Student: The target is FlgN protein from Bythopirellula: MVGNRLPKQKSTFVTNLSTDKLADLVAKRHSCLVQLHKLGVRQSEYIATGEISLLLRLLSVKNQLIVALQSIEQQLAPFHDQNPEMRQWDSAEARENCSRQAAECKKLLDQVMGLECENEKKMTQRRDQIAQQLRTSQASASARRAYHAHHTRPQAKPVPLDGDSVSLGFSAHLDLQTGP

The starting minibinder is: MSLAKSWKALKEWVIALLAASGGDPSDVEELFKEFEEFVEEFEDEGDPEVVEVVKAIIREIREFLESSHEKSS

Structure prediction before any mutation:
Amino acid sequence: MVGNRLPKQKSTFVTNLSTDKLADLVAKRHSCLVQLHKLGVRQSEYIATGEISLLLRLLSVKNQLIVALQSIEQQLAPFHDQNPEMRQWDSAEARENCSRQAAECKKLLDQVMGLECENEKKMTQRRDQIAQQLRTSQASASARRAYHAHHTRPQAKPVPLDGDSVSLGFSAHLDLQTGP
Amino acid sequence: MSLAKSWKALKEWVIALLAASGGDPSDVEELFKEFEEFVEEFEDEGDPEVVEVVKAIIREIREFLESSHEKSS
Repeated sequence: MVGNRLPKQKSTFVTNLSTDKLADLVAKRHSCLVQLHKLGVRQSEYIATGEISLLLRLLSVKNQLIVALQSIEQQLAPFHDQNPEMRQWDSAEARENCSRQAAECKKLLDQVMGLECENEKKMTQRRDQIAQQLRTSQASASARRAYHAHHTRPQAKPVPLDGDSVSLGFSAHLDLQTGP
Repeated sequence: MSLAKSWKALKEWVIALLAASGGDPSDVEELFKEFEEFVEEFEDEGDPEVVEVVKAIIREIREFLESSHEKSS
């Protein structure tokens, strides 16, 4: 007769260290990392095309995956205290499949971290490109005003610089719309 | 792994666009609306941390626009 367990089987649930649980967690970790890798590639594409609204949505999905990954890592932590050679696998195939996925997770994590670093730099570069275009545009506008001092000021116009039409599109009107 | 640097970079990119938007705010207004719609859509069901970061970005955009208005007057 199995003893009547108290409602609190906390240690059993928290420290469920079966190889089935280990394999399940490794598979979930692998799935998260595959998705993070795909999002890292797509993030680079959205940065190159300036798709800020899509970047917003993409970063929110990445955040959800990272929270999920952190939960998986917390559940994996007790397995790190085990001797891997003392684990009792249902089959050699189950052990090999889990080992293969774990190795893929290590490779994927390296790739995801590399993409994250690259994408952060690329977004900073877009900021810097816009700042450079602004300095060039302001220098050109000042020169035009000085050159045409006797004419009615033209409204701000796109200059022949990449991104000016997008960047110049929203500053003065928002001041009117949002200024107190 | 943390996305703090990526969220910061997105915010700084948006602020640079605001600073560079010389005389026509229409793209900024559209972007601001899209960020507000994101918050409205996900405030109750989304990750609270993400919602707070996006709200912080919205506040930065609003403050920048108010500051630019004062300067231009």

All structures and binding changes here come from computational prediction, not measurement.

Does L10R/E29D strengthen or weaken the complex with the target?

Tutor: It is predicted to weaken it greatly, leaving no reliable pose. In the parent sequence, L10 on the binder's first helix lies against target L59, while E29 makes no lasting contact. A charge on that hydrophobic surface is the likelier problem.

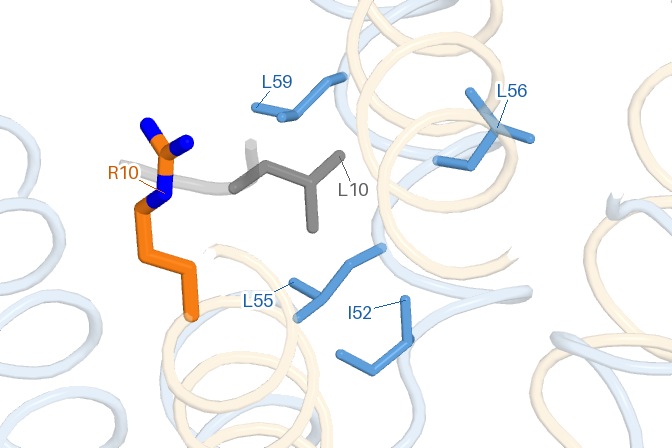
L10R overlaid on the parent's pose near target L56 and L59, with the old side chain gray, the new orange and the target blue. Throughout, dashed lines are the polar contacts of just the one model drawn; the description keeps to bonds found in a majority of the models.

Student: Does V14I/L17I/F35L help or hurt?

Tutor: It helps in the prediction, and this candidate becomes the parent sequence. I14 rests on target I52, which valine only grazed. As the pose shifts, I17 keeps target I52 but loses I130, and L35 keeps target L56 but loses I52. These hydrophobic residues may fit better together, though none earns individual credit.

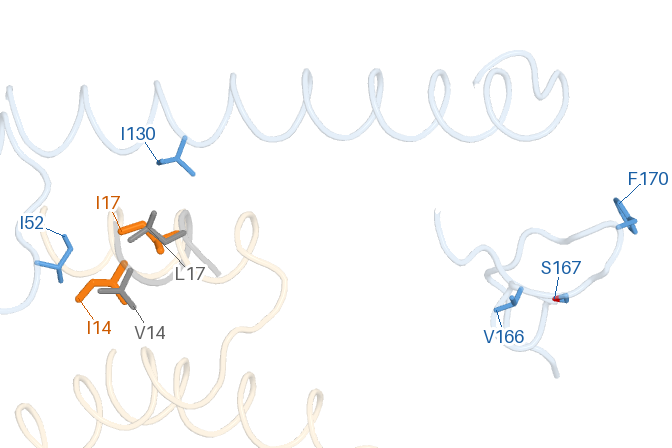
L17I and V14I beside target I52 and I130.

Student: Is W13Y/V50I harmful or helpful?

Tutor: Very harmful, the prediction suggests. Binder W13 spans target I47, G50, I52, L55, M123, R126 and R127. Tyrosine hydrogen-bonds to I47's backbone and reaches I130, but loses G50, M123 and R127, so its smaller ring probably fills the site poorly. Binder position 50 skims target N63 either way.

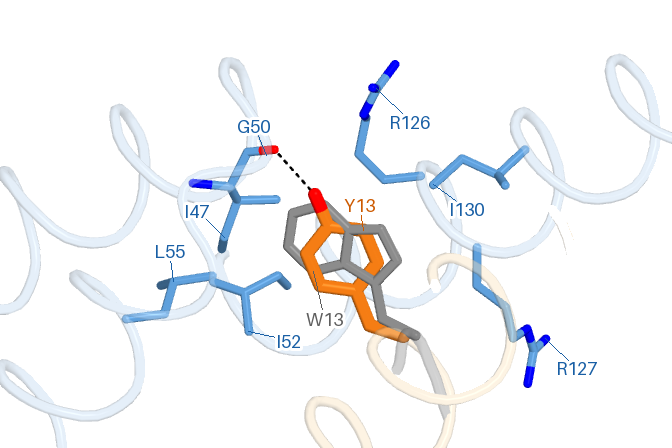
W13Y among target I47, I52, L55 and R126.

Student: How would L3N/E12W/A19Y change the binder's engagement with the target?

Tutor: Predicted engagement falls sharply, and no dependable pose emerges. The mutations remove L3's hydrophobic contact with target K62, N63 and I66, remove E12's salt bridge to target R127, and add bulk near target L134. Any could contribute.

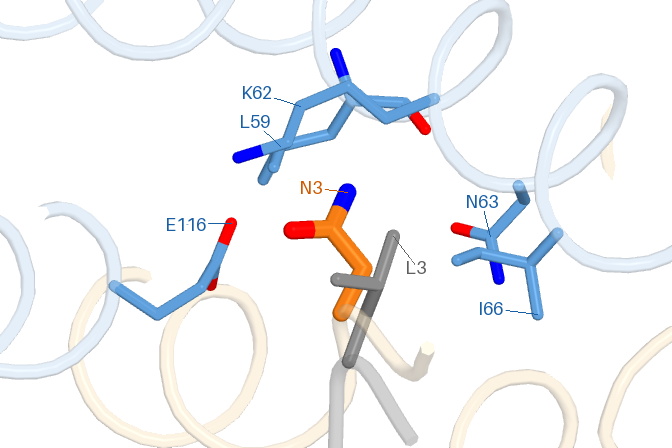
L3N overlaid on the parent's pose near target K62, N63 and I66.

Student: Does D27L/F38L strengthen or weaken the complex?

Tutor: It strengthens the modelled complex, and both mutations carry forward. On the binder's second helix, F38 met target S60 and N63, whereas L38 meets L56 and R57. The pose shifts, bringing binder I14 onto L56 too. Closer packing around that leucine may explain the gain, although position 27, with no consistent target contact, could act indirectly.

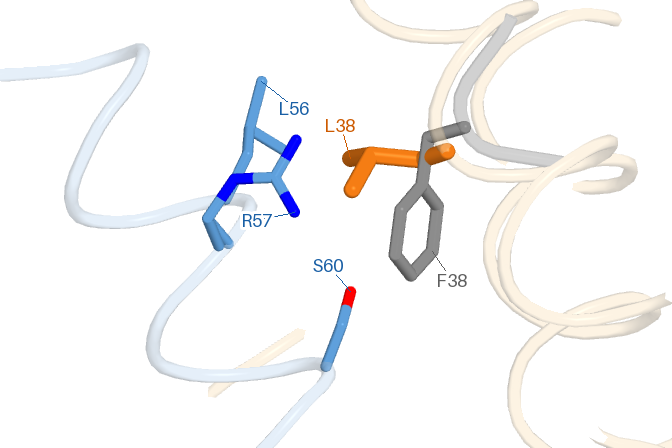
F38L near target L56, R57 and S60, with the old binder overlaid on the new pose.

Student: Does L35M/E41Q/V54Q help or hurt?

Tutor: It is expected to hurt badly. M35 still touches target L56, but Q41 loses the salt bridge to target R57, and Q54 brushes target N63 instead of S60. The pose moves, breaking binder E12's bridge to R127. Polar glutamine at 54 might disturb the binder's helix packing, but the cause is unresolved.

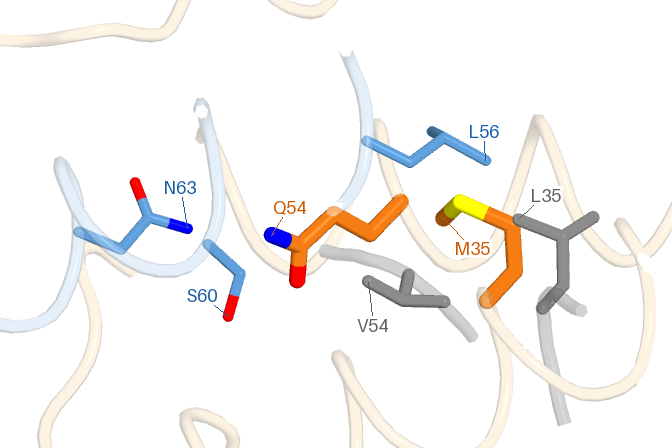
L35M and V54Q near target L56, S60 and N63.

Student: Is D24W/E34V/S72V harmful or helpful?

Tutor: Harmful, according to the prediction. V34 trades glutamate's hydrogen bond to target S53 for packing against L56 and R57, and the pose shifts. Binder positions 24 and 72 form no stable contacts, so the lost polar bond is a plausible cause.

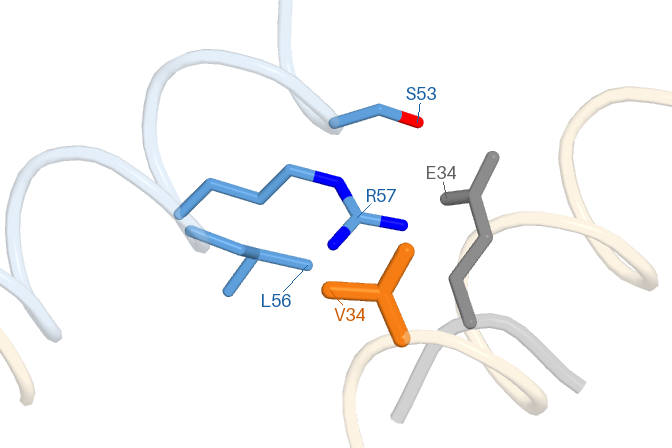
E34V beside target S53, L56 and R57.

Student: How would W13Y/E49V change engagement?

Tutor: It weakens computed engagement severely. Y13 lacks tryptophan's contacts with target I47, G50, M123 and R127, while V49 gives up only faint ones with target N63 and V67. Two large losses sharing W13Y suggest that this site needs the broader ring.

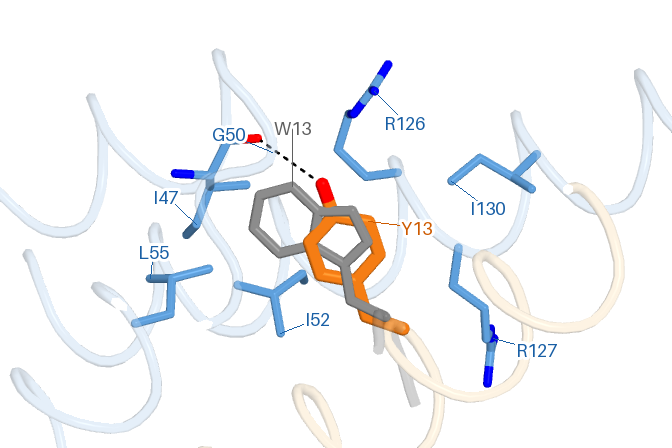
W13Y with target I47, G50, I52 and R127.

Student: Does L38I/D47S strengthen or weaken the complex?

Tutor: The predicted complex is stronger, making this the parent sequence. I38 keeps leucine's contacts with target L56 and R57. In a binder loop, S47 hydrogen-bonds to target Q64, which aspartate hardly reached. Binder E34 and E37 also gain salt bridges to R57. These polar links probably contribute, though the two mutations cannot be separated.

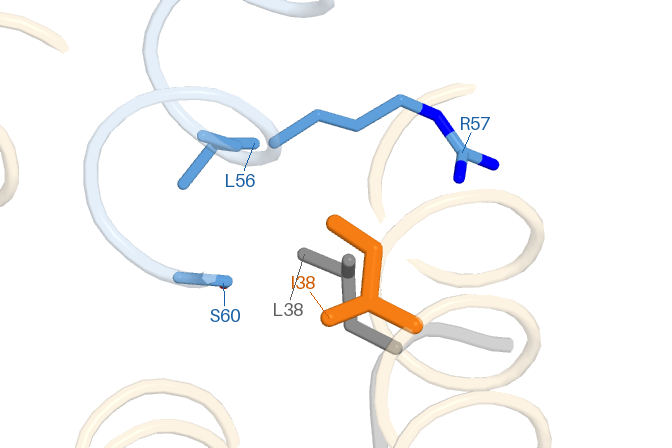
L38I beside target L56, R57 and S60.

Student: Does E41L/S72D help or hurt?

Tutor: Neither, in the prediction, so the parent sequence stays. L41 loses the salt bridge to target R57, and position 72 still has no settled contact. That bridge looks dispensable, perhaps because binder E34 and E37 also pair with R57.

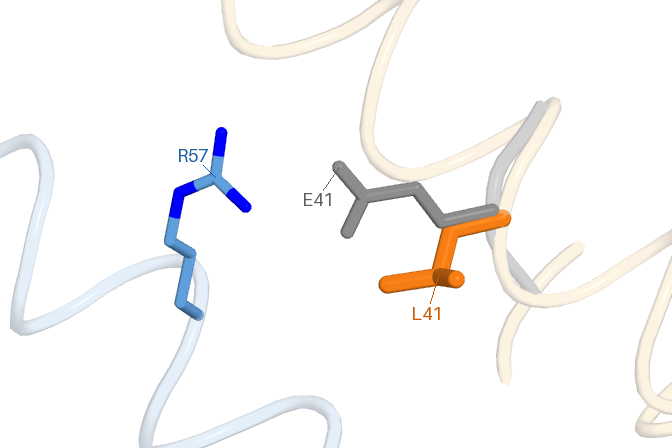
E41L near target R57.

Student: Is A9M/I14T harmful or helpful?

Tutor: Strongly harmful, as modelled. M9 adds target T124 to alanine's contact with M123, but the smaller, polar T14 loses target L56 and scarcely reaches I52. The pose shifts, and binder S6 and W7 lose hydrogen bonds to target E116 and N63. Thinner hydrophobic packing at 14 or crowding at 9 could be responsible.

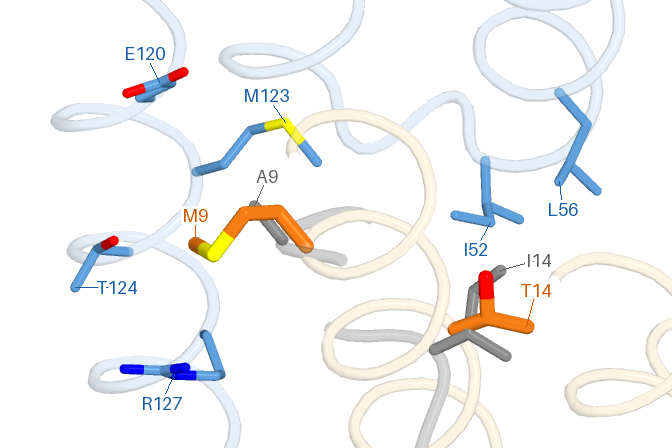
A9M and I14T near target I52, L56, M123 and T124.

Student: How would L10R/V50H change engagement?

Tutor: Predicted engagement drops steeply, with no trustworthy pose. In this parent sequence, L10 sits among target L55, L56, L59 and M123, where arginine's charge would be costly to bury. That fits the earlier L10R candidate, although replacing V50, against target S60 and N63, may also matter.

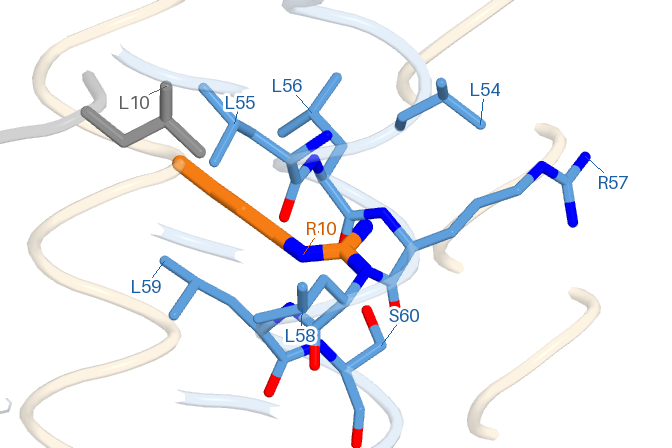
L10R overlaid on the parent's pose near target L55, L56 and L59.

Student: Does L10F/A20L/L35Y strengthen or weaken the complex?

Tutor: It is predicted to do neither, and the parent sequence stands. F10 keeps leucine's partners and adds target I52. L20 settles against target I130 and L134, while Y35 loosens its contact with target L56. Gains and losses may cancel, but position 10 seems to accept a larger hydrophobic residue.

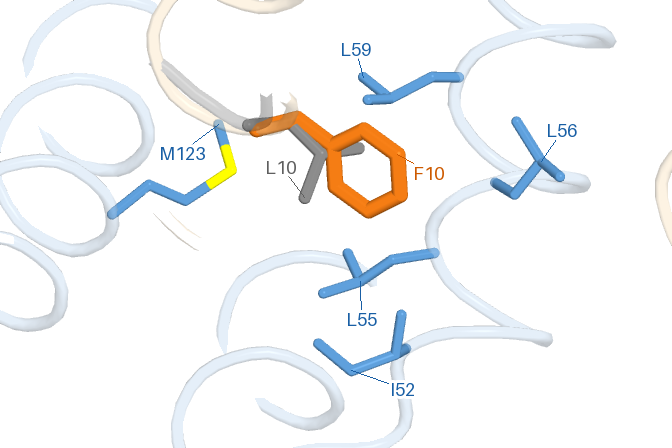
L10F among target I52, L55, L56, L59 and M123.

Student: Does M1A/A9V help or hurt?

Tutor: It hurts predicted binding. M1 covers target I66, V112 and M113, whereas alanine only brushes I66. V9 adds target T124, as methionine did. Uncovering that hydrophobic patch is a likely cost, though extra bulk at 9 may share the blame.

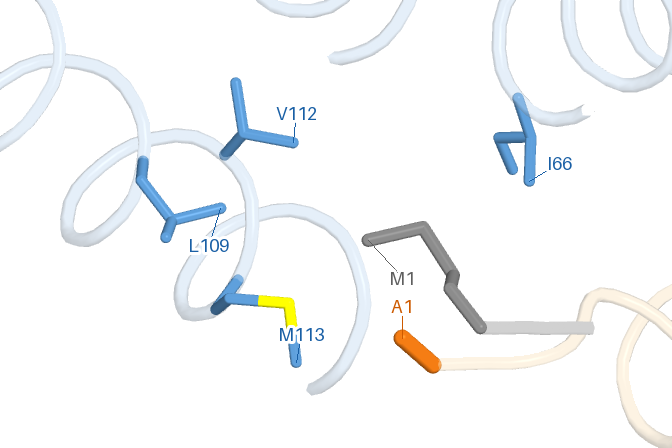
M1A near target I66, V112 and M113.

Student: Is K5R/F42L/V53Q harmful or helpful?

Tutor: Very harmful in the prediction, despite R5 gaining a salt bridge to target E120. F42 lay across target S60, V61 and Q64, while leucine loses V61 and only skims the others. Q53 loses a faint contact with target N63, and the pose shifts. The missing aromatic surface may matter most.

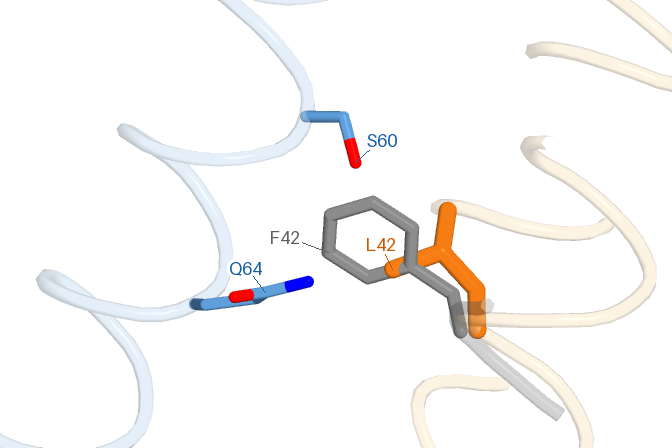
F42L near target S60 and Q64, with the old binder overlaid on the new pose.

Student: Which design is best overall?

Tutor: The candidate from L38I/D47S, predicted to bind far better than the start, with a confidently modelled interface. Altogether it carries V14I/L17I/D27L/F35L/F38I/D47S: MSLAKSWKALKEWIIAILAASGGDPSLVEELFKELEEIVEEFEDEGSPEVVEVVKAIIREIREFLESSHEKSS

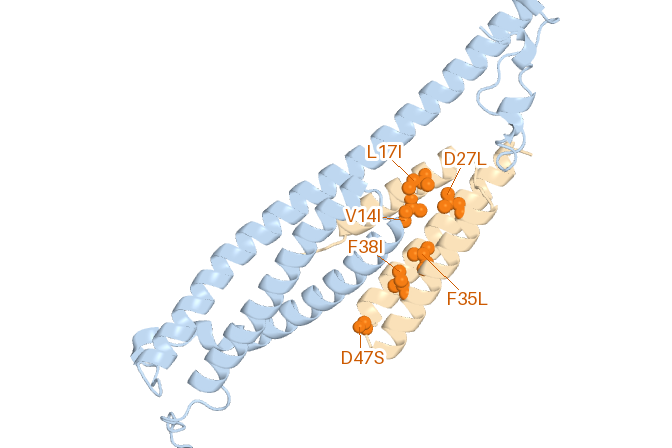
The final complex, with the target pale blue, the binder pale orange and side chains differing from the start as orange spheres.

Student: What does this target want from a binder?

Tutor: The predictions favor hydrophobic coverage of target I52, L55, L56, L59 and M123. On the binder, that means tryptophan at 13, leucine or possibly phenylalanine at 10, and aliphatic side chains at 14, 17, 35 and 38. They also favor keeping M1 and L3 against target I66, and F42 against target V61.

Around this core, they favor acidic binder residues facing target R57 and R127, and hydrogen bonds from binder S6, E34 and S47 to target E116, S53 and Q64. Binder E41 appears optional.

They most consistently disfavor arginine at 10 and tyrosine at 13. Smaller residues at 1, 14 or 42 and larger ones at 9 or 50 also look risky, though each appears only alongside other mutations.